# Changing a minibinder against ZapA

The target is cell division protein ZapA from Planctobacterium marinum.

Target sequence: MTVSKTQFINLFGRQYKVRCPSGEETVLKQTEDLLNQQLQATKKGSGLTNREDIIMMTALNLCRSIVEQQEKDKAAAKHLAESQAAAMVNPPQKELNKRTGGSAIADAASKASQFLKEKRP

Starting binder: EIEIDWEKAKKLFSKLEKKLKKKGGKKSRKFYRRLAEALGLLYIILAGEDASEEAVKAFEEIIEKAIEE

Structure prediction before any mutation:
Amino acid sequence: MTVSKTQFINLFGRQYKVRCPSGEETVLKQTEDLLNQQLQATKKGSGLTNREDIIMMTALNLCRSIVEQQEKDKAAAKHLAESQAAAMVNPPQKELNKRTGGSAIADAASKASQFLKEKRP
Amino acid sequence: EIEIDWEKAKKLFSKLEKKLKKKGGKKSRKFYRRLAEALGLLYIILAGEDASEEAVKAFEEIIEKAIEE
């Protein structure tokens, strides 16, 4: 039976009660710090003033970070495969796909925001 | 108010985390775990009154679609 204690965290100026199992306190604190950094960055970068909009945009920015990491992992795998196959030299023209990735993220962000707003109001 | 269960928050996006870990390298595994945990906490805060598995699945599908290109 895991022992849990209630702790308080502060996210974007509002305090929340969190039930945290013993041993998870450091991870919870790190998550709180990460989110506050991202929430502030979203507010600064977007100009949004509505709390729920800032939280939603922050979630989507986290998703963007995930996609960027996946693109990095995919590029590393491609580079390795090319090195193993023939050390083939292609023109350095790898900008073309990054725009497409950004567009797909923008479309996903729009759909997510619209979907949640329709569900809520 | 609502008391957030940290274990529940961590697990909201655990399926997404697992899929990402399969595709990523060793260094990326911690990155995906941290982001999935952060997303879970944000989602509970945002949807605290209407949190549902449907909303979580919709968000996961949007993320997965964006990742697939």

Every structure and binding outcome described here comes from computational prediction, not from measurement.

## The chain ends and the second helix

Trial 1. Binder I2 grazes target K17, while binder E69 has no steady partner. What does I2Q/E69N do to the starting design?

Result: Predicted affinity rises, and this variant becomes the incumbent, the best design so far. Q2 still grazes target K17, the backbone of N69 hydrogen-bonds to target K74, and binder E3 gains contact with target V18. Either end could be responsible.

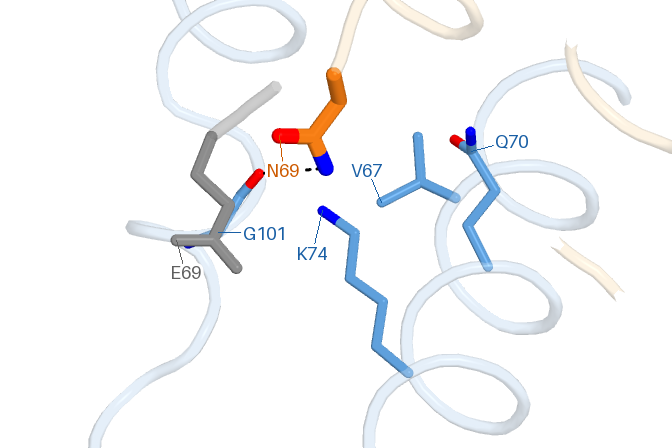
Binder change E69N near target V67, Q70, K74 and G101, with the old binder laid onto the new pose (old side chain gray, new orange, target blue). In every panel, a dashed line is a polar contact in that particular model; some don't hold up in repeat predictions, and the text doesn't count them.

Trial 2. In the binder's second helix, L39 rests against target A59 and L62; in its third, A58 skims target M56. How does L39F/A58Y fare?

Result: Computed binding goes down sharply. F39 meets target L62 and C63 but leaves A59, and Y58 only brushes target A108 and A112. A rigid ring may fit the leucine's site poorly, though neither change is tested alone.

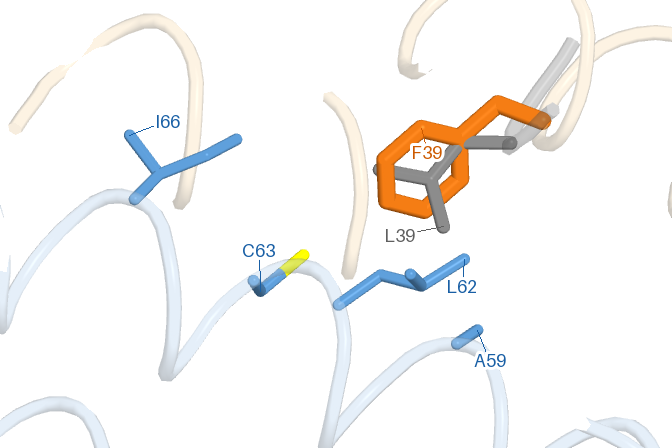
Binder change L39F beside target A59, L62, C63 and I66.

Trial 3. Binder loop residue G24 lightly touches target D73, and second-helix L41 lies against target L11, T31 and L35. What follows from G24W/L41F?

Result: Predicted affinity is much lower. W24 reaches target I66 and Q70, and F41 contacts target I9, L11, V18 and L35. These contacts do not explain the loss, although the larger side chains might strain the fit.

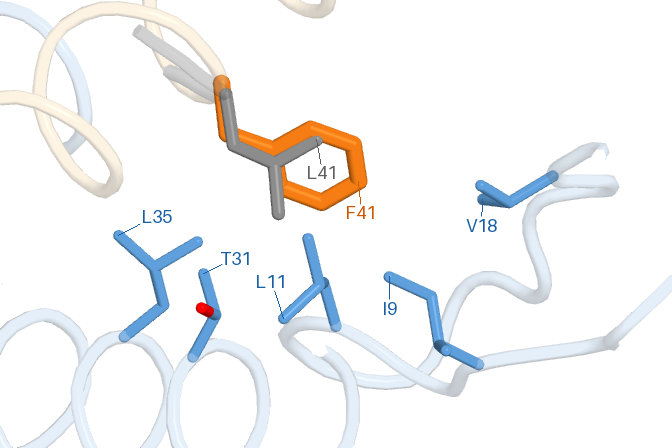
Binder change L41F among target I9, L11, V18, T31 and L35.

Trial 4. Binder E1 makes no lasting contact, and L46, late in the second helix, sits against target E52 and I55. What is the effect of E1S/L46F?

Result: The predicted effect is positive, and both changes are kept. F46 retains the leucine's partners and adds target M56, binder L39 gains target C63, and S1 merely grazes target K17. Aromatic rings pack well against methionine, making F46 the likelier contributor.

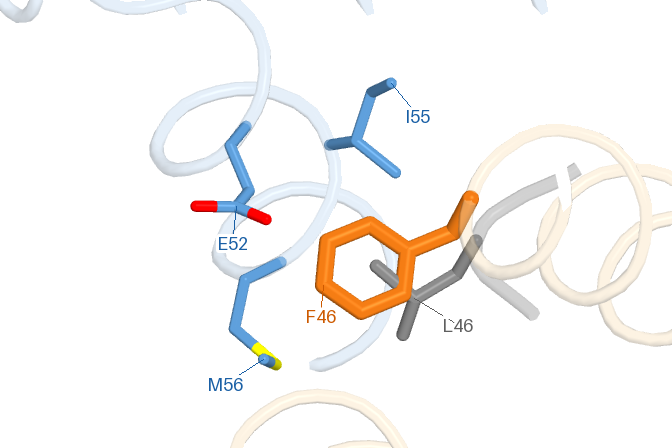
Binder change L46F beside target E52, I55 and M56.

## The target's helical face and neighboring strand

Trial 5. Binder S28 hydrogen-bonds to target Q69 and D73. Binder Y32 lies on target I66, Q69 and Q70, bonding to D73 and the Q70 backbone. Binder D50 skims target E52, and binder I67 has no steady partner. What happens with S28W/Y32L/D50K/I67K?

Result: Predicted affinity falls steeply, and the binder cannot be placed reliably. Leucine cannot make the tyrosine's side-chain hydrogen bonds, and tryptophan is far bulkier than serine, so disruption of this polar cluster is one plausible cause.

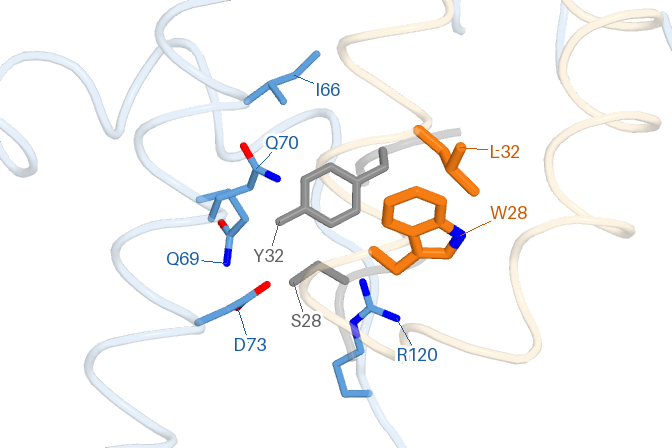
Binder changes Y32L and S28W laid onto the earlier pose, near target I66, Q69, Q70 and D73.

Trial 6. Binder E3 hydrogen-bonds to target T6 and lies along target K17, V18 and R19. In the second helix, S28 bonds to target Q69 and D73, K30 lacks a regular partner, and L39 touches target A59, L62 and C63. How does E3D/S28T/K30L/L39V compare with the incumbent?

Result: The predicted effect is strongly negative, with no dependable pose to inspect. Aspartate and valine shorten contacting side chains, and the beta-branched threonine and valine suit helices poorly; any of this could contribute.

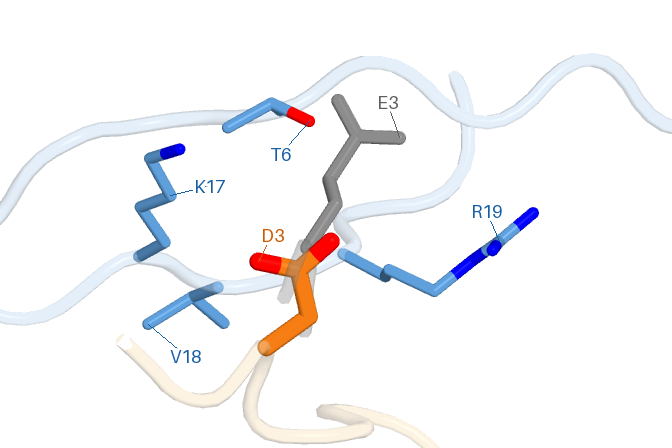
Binder change E3D with target T6, K17, V18 and R19.

Trial 7. L20, in the binder's first helix, touches target I66 and Q70, while F59, in its third, covers target M56 and A59. What does L20M/F59N do?

Result: Computed binding goes down by a wide margin. M20 keeps only target I66, and N59 has no stable contact. Binder L41, E49 and I62 also lose target L11, R51 and L60, respectively. Replacing a ring with a small polar group over a hydrophobic patch probably loosens the surrounding interface, though L20M may share the blame.

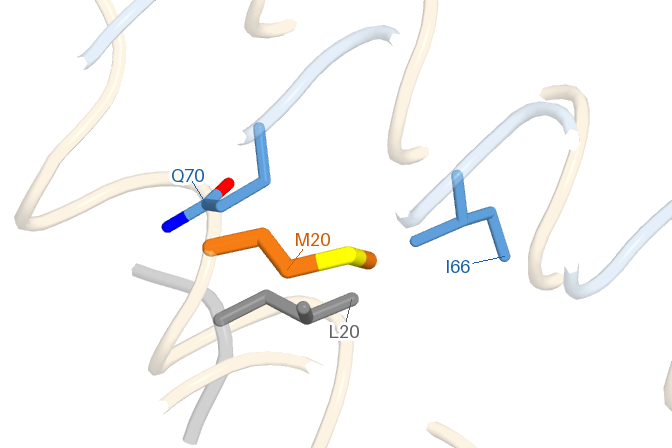
Binder change L20M beside target I66 and Q70.

Trial 8. Binder E7 touches target P21 and sits near the like-charged target E24. Binder L39 rests on target A59, L62 and C63. Which way does E7A/L39R move the prediction?

Result: Predicted affinity is far lower, and the binding arrangement becomes uncertain. Putting a charged arginine into a nonpolar site likely costs more than any relief from removing the glutamate.

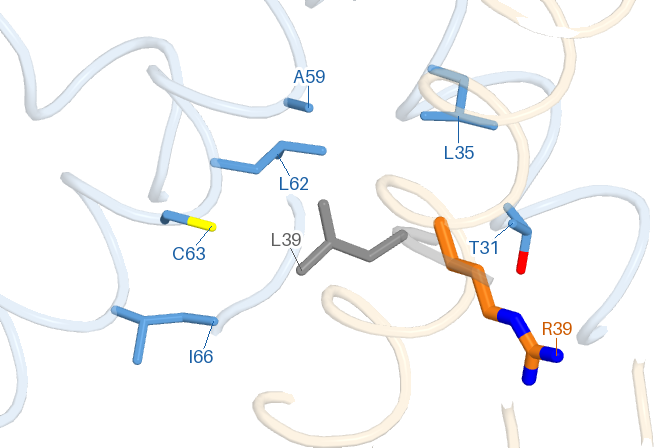
Binder change L39R laid onto the earlier pose, among target T31, L35, A59, L62, C63 and I66.

Trial 9. Binder E3 contacts target T6 and K17 through R19, and binder D5 forms a salt bridge with that arginine. Binder L35 meets target S65 and I66, while binder F46 covers target E52, I55 and M56. What comes of E3K/D5M/L35I/F46Y?

Result: Predicted affinity falls a long way, and no trustworthy pose emerges. Losing two acids beside the target's basic K17 and R19 may matter, as may the altered branching of I35 or the hydroxyl of Y46.

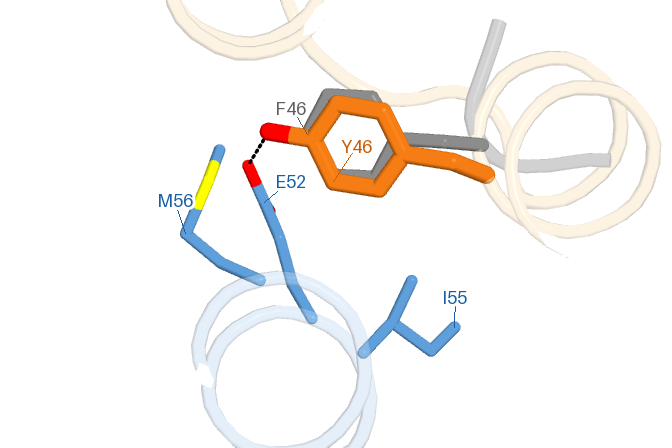
Binder change F46Y with target E52, I55 and M56.

Trial 10. W6, in the binder's first helix, pairs its backbone with target R19, contacts target C20, P21, E24, L28 and T31, and hydrogen-bonds to that glutamate. Binder K30 has no steady contact. How does W6Y/K30E fare?

Result: Computed binding goes down. Y6 keeps the backbone pairing, touches target V18 and hydrogen-bonds to target T31, but loses target P21 and the bond to E24. Binder L41 also leaves target L11. The smaller ring may fill this site less well.

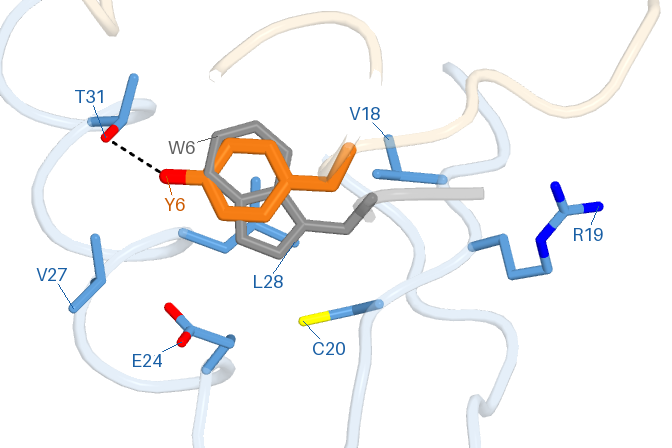
Binder change W6Y among target V18, R19, C20, E24, L28 and T31.

Trial 11. In the binder's second helix, K30 has no regular partner and R34 only skims target V27 and Q30. What is the effect of K30Y/R34Y?

Result: The predicted effect is large and negative, leaving the binder without a reliable placement. The sparse original contacts do not explain this. Exchanging two charged residues for aromatics might disturb the helix or favor competing poses.

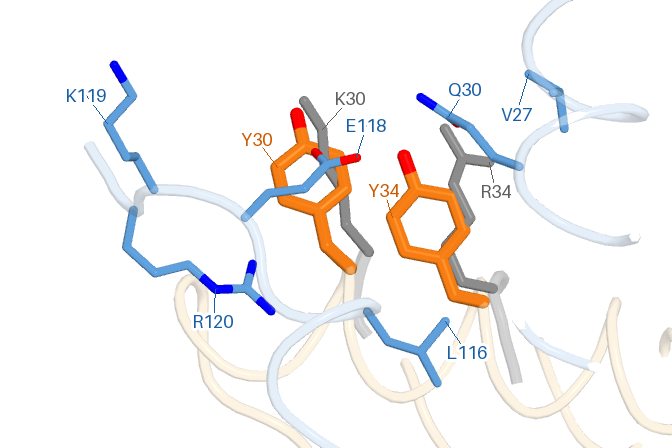
Binder changes R34Y and K30Y laid onto the earlier pose, with target V27, Q30, L116, E118, K119 and R120.

Trial 12. Binder Q2 and A58 graze target K17 and M56, respectively, binder K30 lacks a steady partner, and binder F46 lies on target E52, I55 and M56. What happens with Q2I/K30E/F46L/A58I?

Result: Predicted affinity is lower. L46 loses target M56, I2 and I58 make only glancing contacts, and E30 makes no lasting one. Together with trial 4, this suggests that phenylalanine's extra reach helps, although neither trial isolates it.

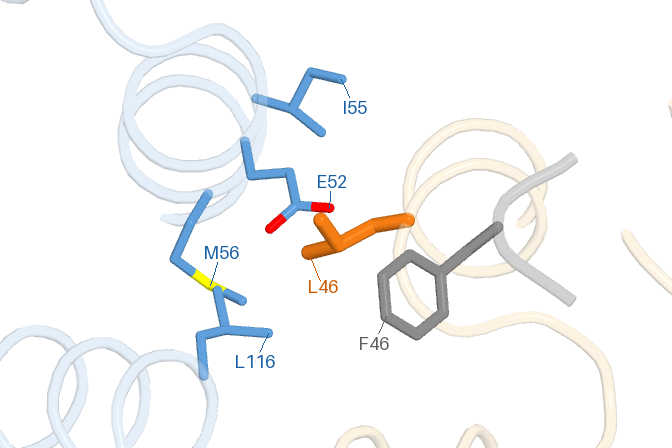
Binder change F46L near target E52, I55 and M56.

## Around target Y16 and the edges of the interface

Trial 13. Binder S28 hydrogen-bonds to target Q69 and D73. Binder loop residue E49 forms salt bridges with target R14 and R51 and a hydrogen bond with target Y16. What does S28Y/E49W do?

Result: Computed binding goes down greatly. Y28 still touches target Q69 and D73, and W49 touches target Y16, but the hydrogen bonds and salt bridges at both positions vanish. Binder Y32 also loses its bond to the target Q70 backbone. Aromatic packing seems a poor substitute for these polar interactions.

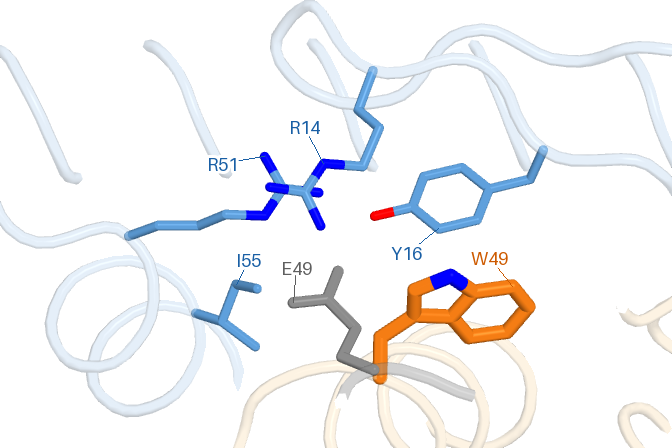
Binder change E49W among target R14, Y16, R51 and I55.

Trial 14. In the loop before the binder's second helix, G24 has no steady contact and G25 brushes target D73. Binder E49 engages target R14, Y16 and R51, and third-helix I62 rests on target M56 and L60. How does G24A/G25P/E49D/I62L compare with the incumbent?

Result: Predicted affinity is higher, and all four changes carry forward. A24 grazes target D73 and P25 settles against it. D49 preserves the salt bridges and hydrogen bond while also packing against target R14 and Y16, and L62 contacts target A59 and L60. Replacing glycines may stiffen the loop, and the shorter acid may fit more snugly, but the contributions cannot be separated.

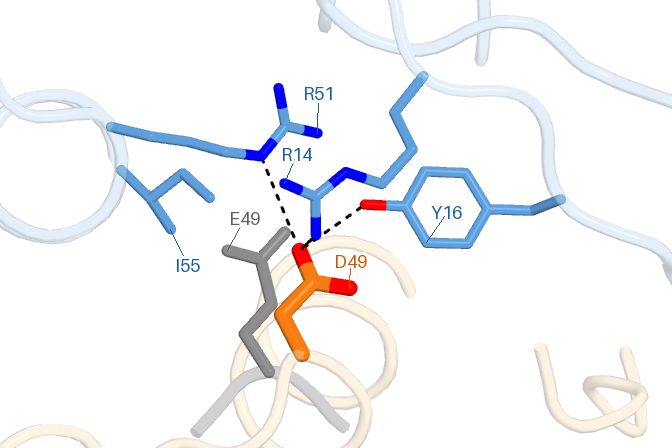
Binder change E49D among target R14, Y16, R51 and I55.

Trial 15. F13, in the binder's first helix, makes no lasting target contact, while I45, in its second, sits on target L11 and Y16. What follows from F13R/I45V?

Result: Predicted affinity falls. V45 keeps the same partners and R13 gains none, but binder L20 loses target Q70 and binder D49 stops packing against target R14. Valine may fill the space less fully, or F13 may support the binder's own fold.

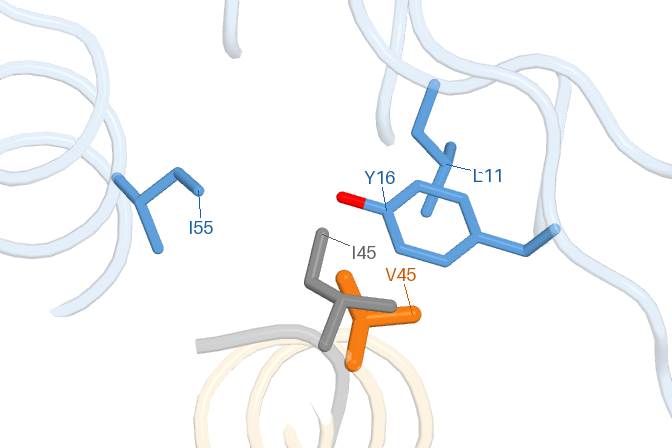
Binder change I45V beside target L11, Y16 and I55.

Trial 16. Binder W6 now contacts target C20, P21, E24, V27, L28 and T31, with hydrogen bonds to E24 and the R19 backbone. G40, in the binder's second helix, has no regular partner. What is the effect of W6Y/G40A?

Result: The predicted effect is negative. Y6 keeps the backbone pairing and adds target V18, but loses target V27, T31 and the bond to E24; A40 gains no contact. Both trials containing W6Y lower predicted affinity, which points to a preference for tryptophan's larger ring.

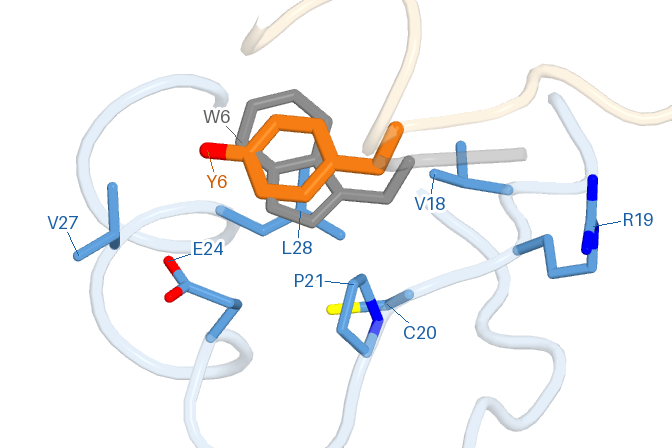
Binder change W6Y among target V18, R19, C20, P21, E24, V27 and L28.

## The whole interface

The best design is the incumbent from trial 14. It carries E1S/I2Q/G24A/G25P/L46F/E49D/I62L/E69N, and its predicted affinity is far higher than that of the starting binder, with a confidently modelled interface.

Final binder: SQEIDWEKAKKLFSKLEKKLKKKAPKKSRKFYRRLAEALGLLYIIFAGDDASEEAVKAFEELIEKAIEN

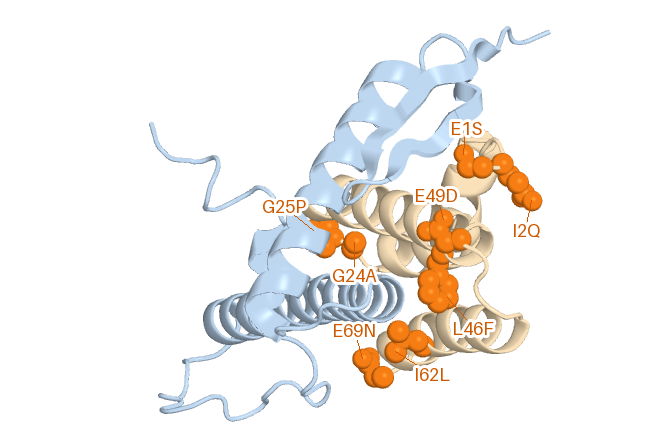
The final complex, with the target pale blue, the binder pale orange and side chains that differ from the start as orange spheres.

The predictions favor a hydrophobic center with polar anchors around it, though the preferences at single positions are inferred from combined changes. Along the target's strand, binder I4 and W6 make backbone hydrogen bonds, an acid at binder position 3 pairs with target R19, and tryptophan at position 6 is preferred to tyrosine.

In the center, the predictions favor leucine at binder positions 39 and 41, facing target A59 and L62 and target L11 and L35, respectively, with binder L35, L42 and I45 extending the aliphatic surface. Phenylalanines at binder positions 46 and 59 cover target M56. At the edges, an acid at position 49 suits target R14, Y16 and R51, while binder S28 and Y32 supply hydrogen bonds around target Q69, Q70 and D73, next to a loop carrying alanine and proline.

The changes to avoid, on these predictions, are a ring, a charge or a shorter side chain at binder position 39, a small polar residue at 59, and bulky aromatics in place of the polar residues at 28, 30, 34 and 49.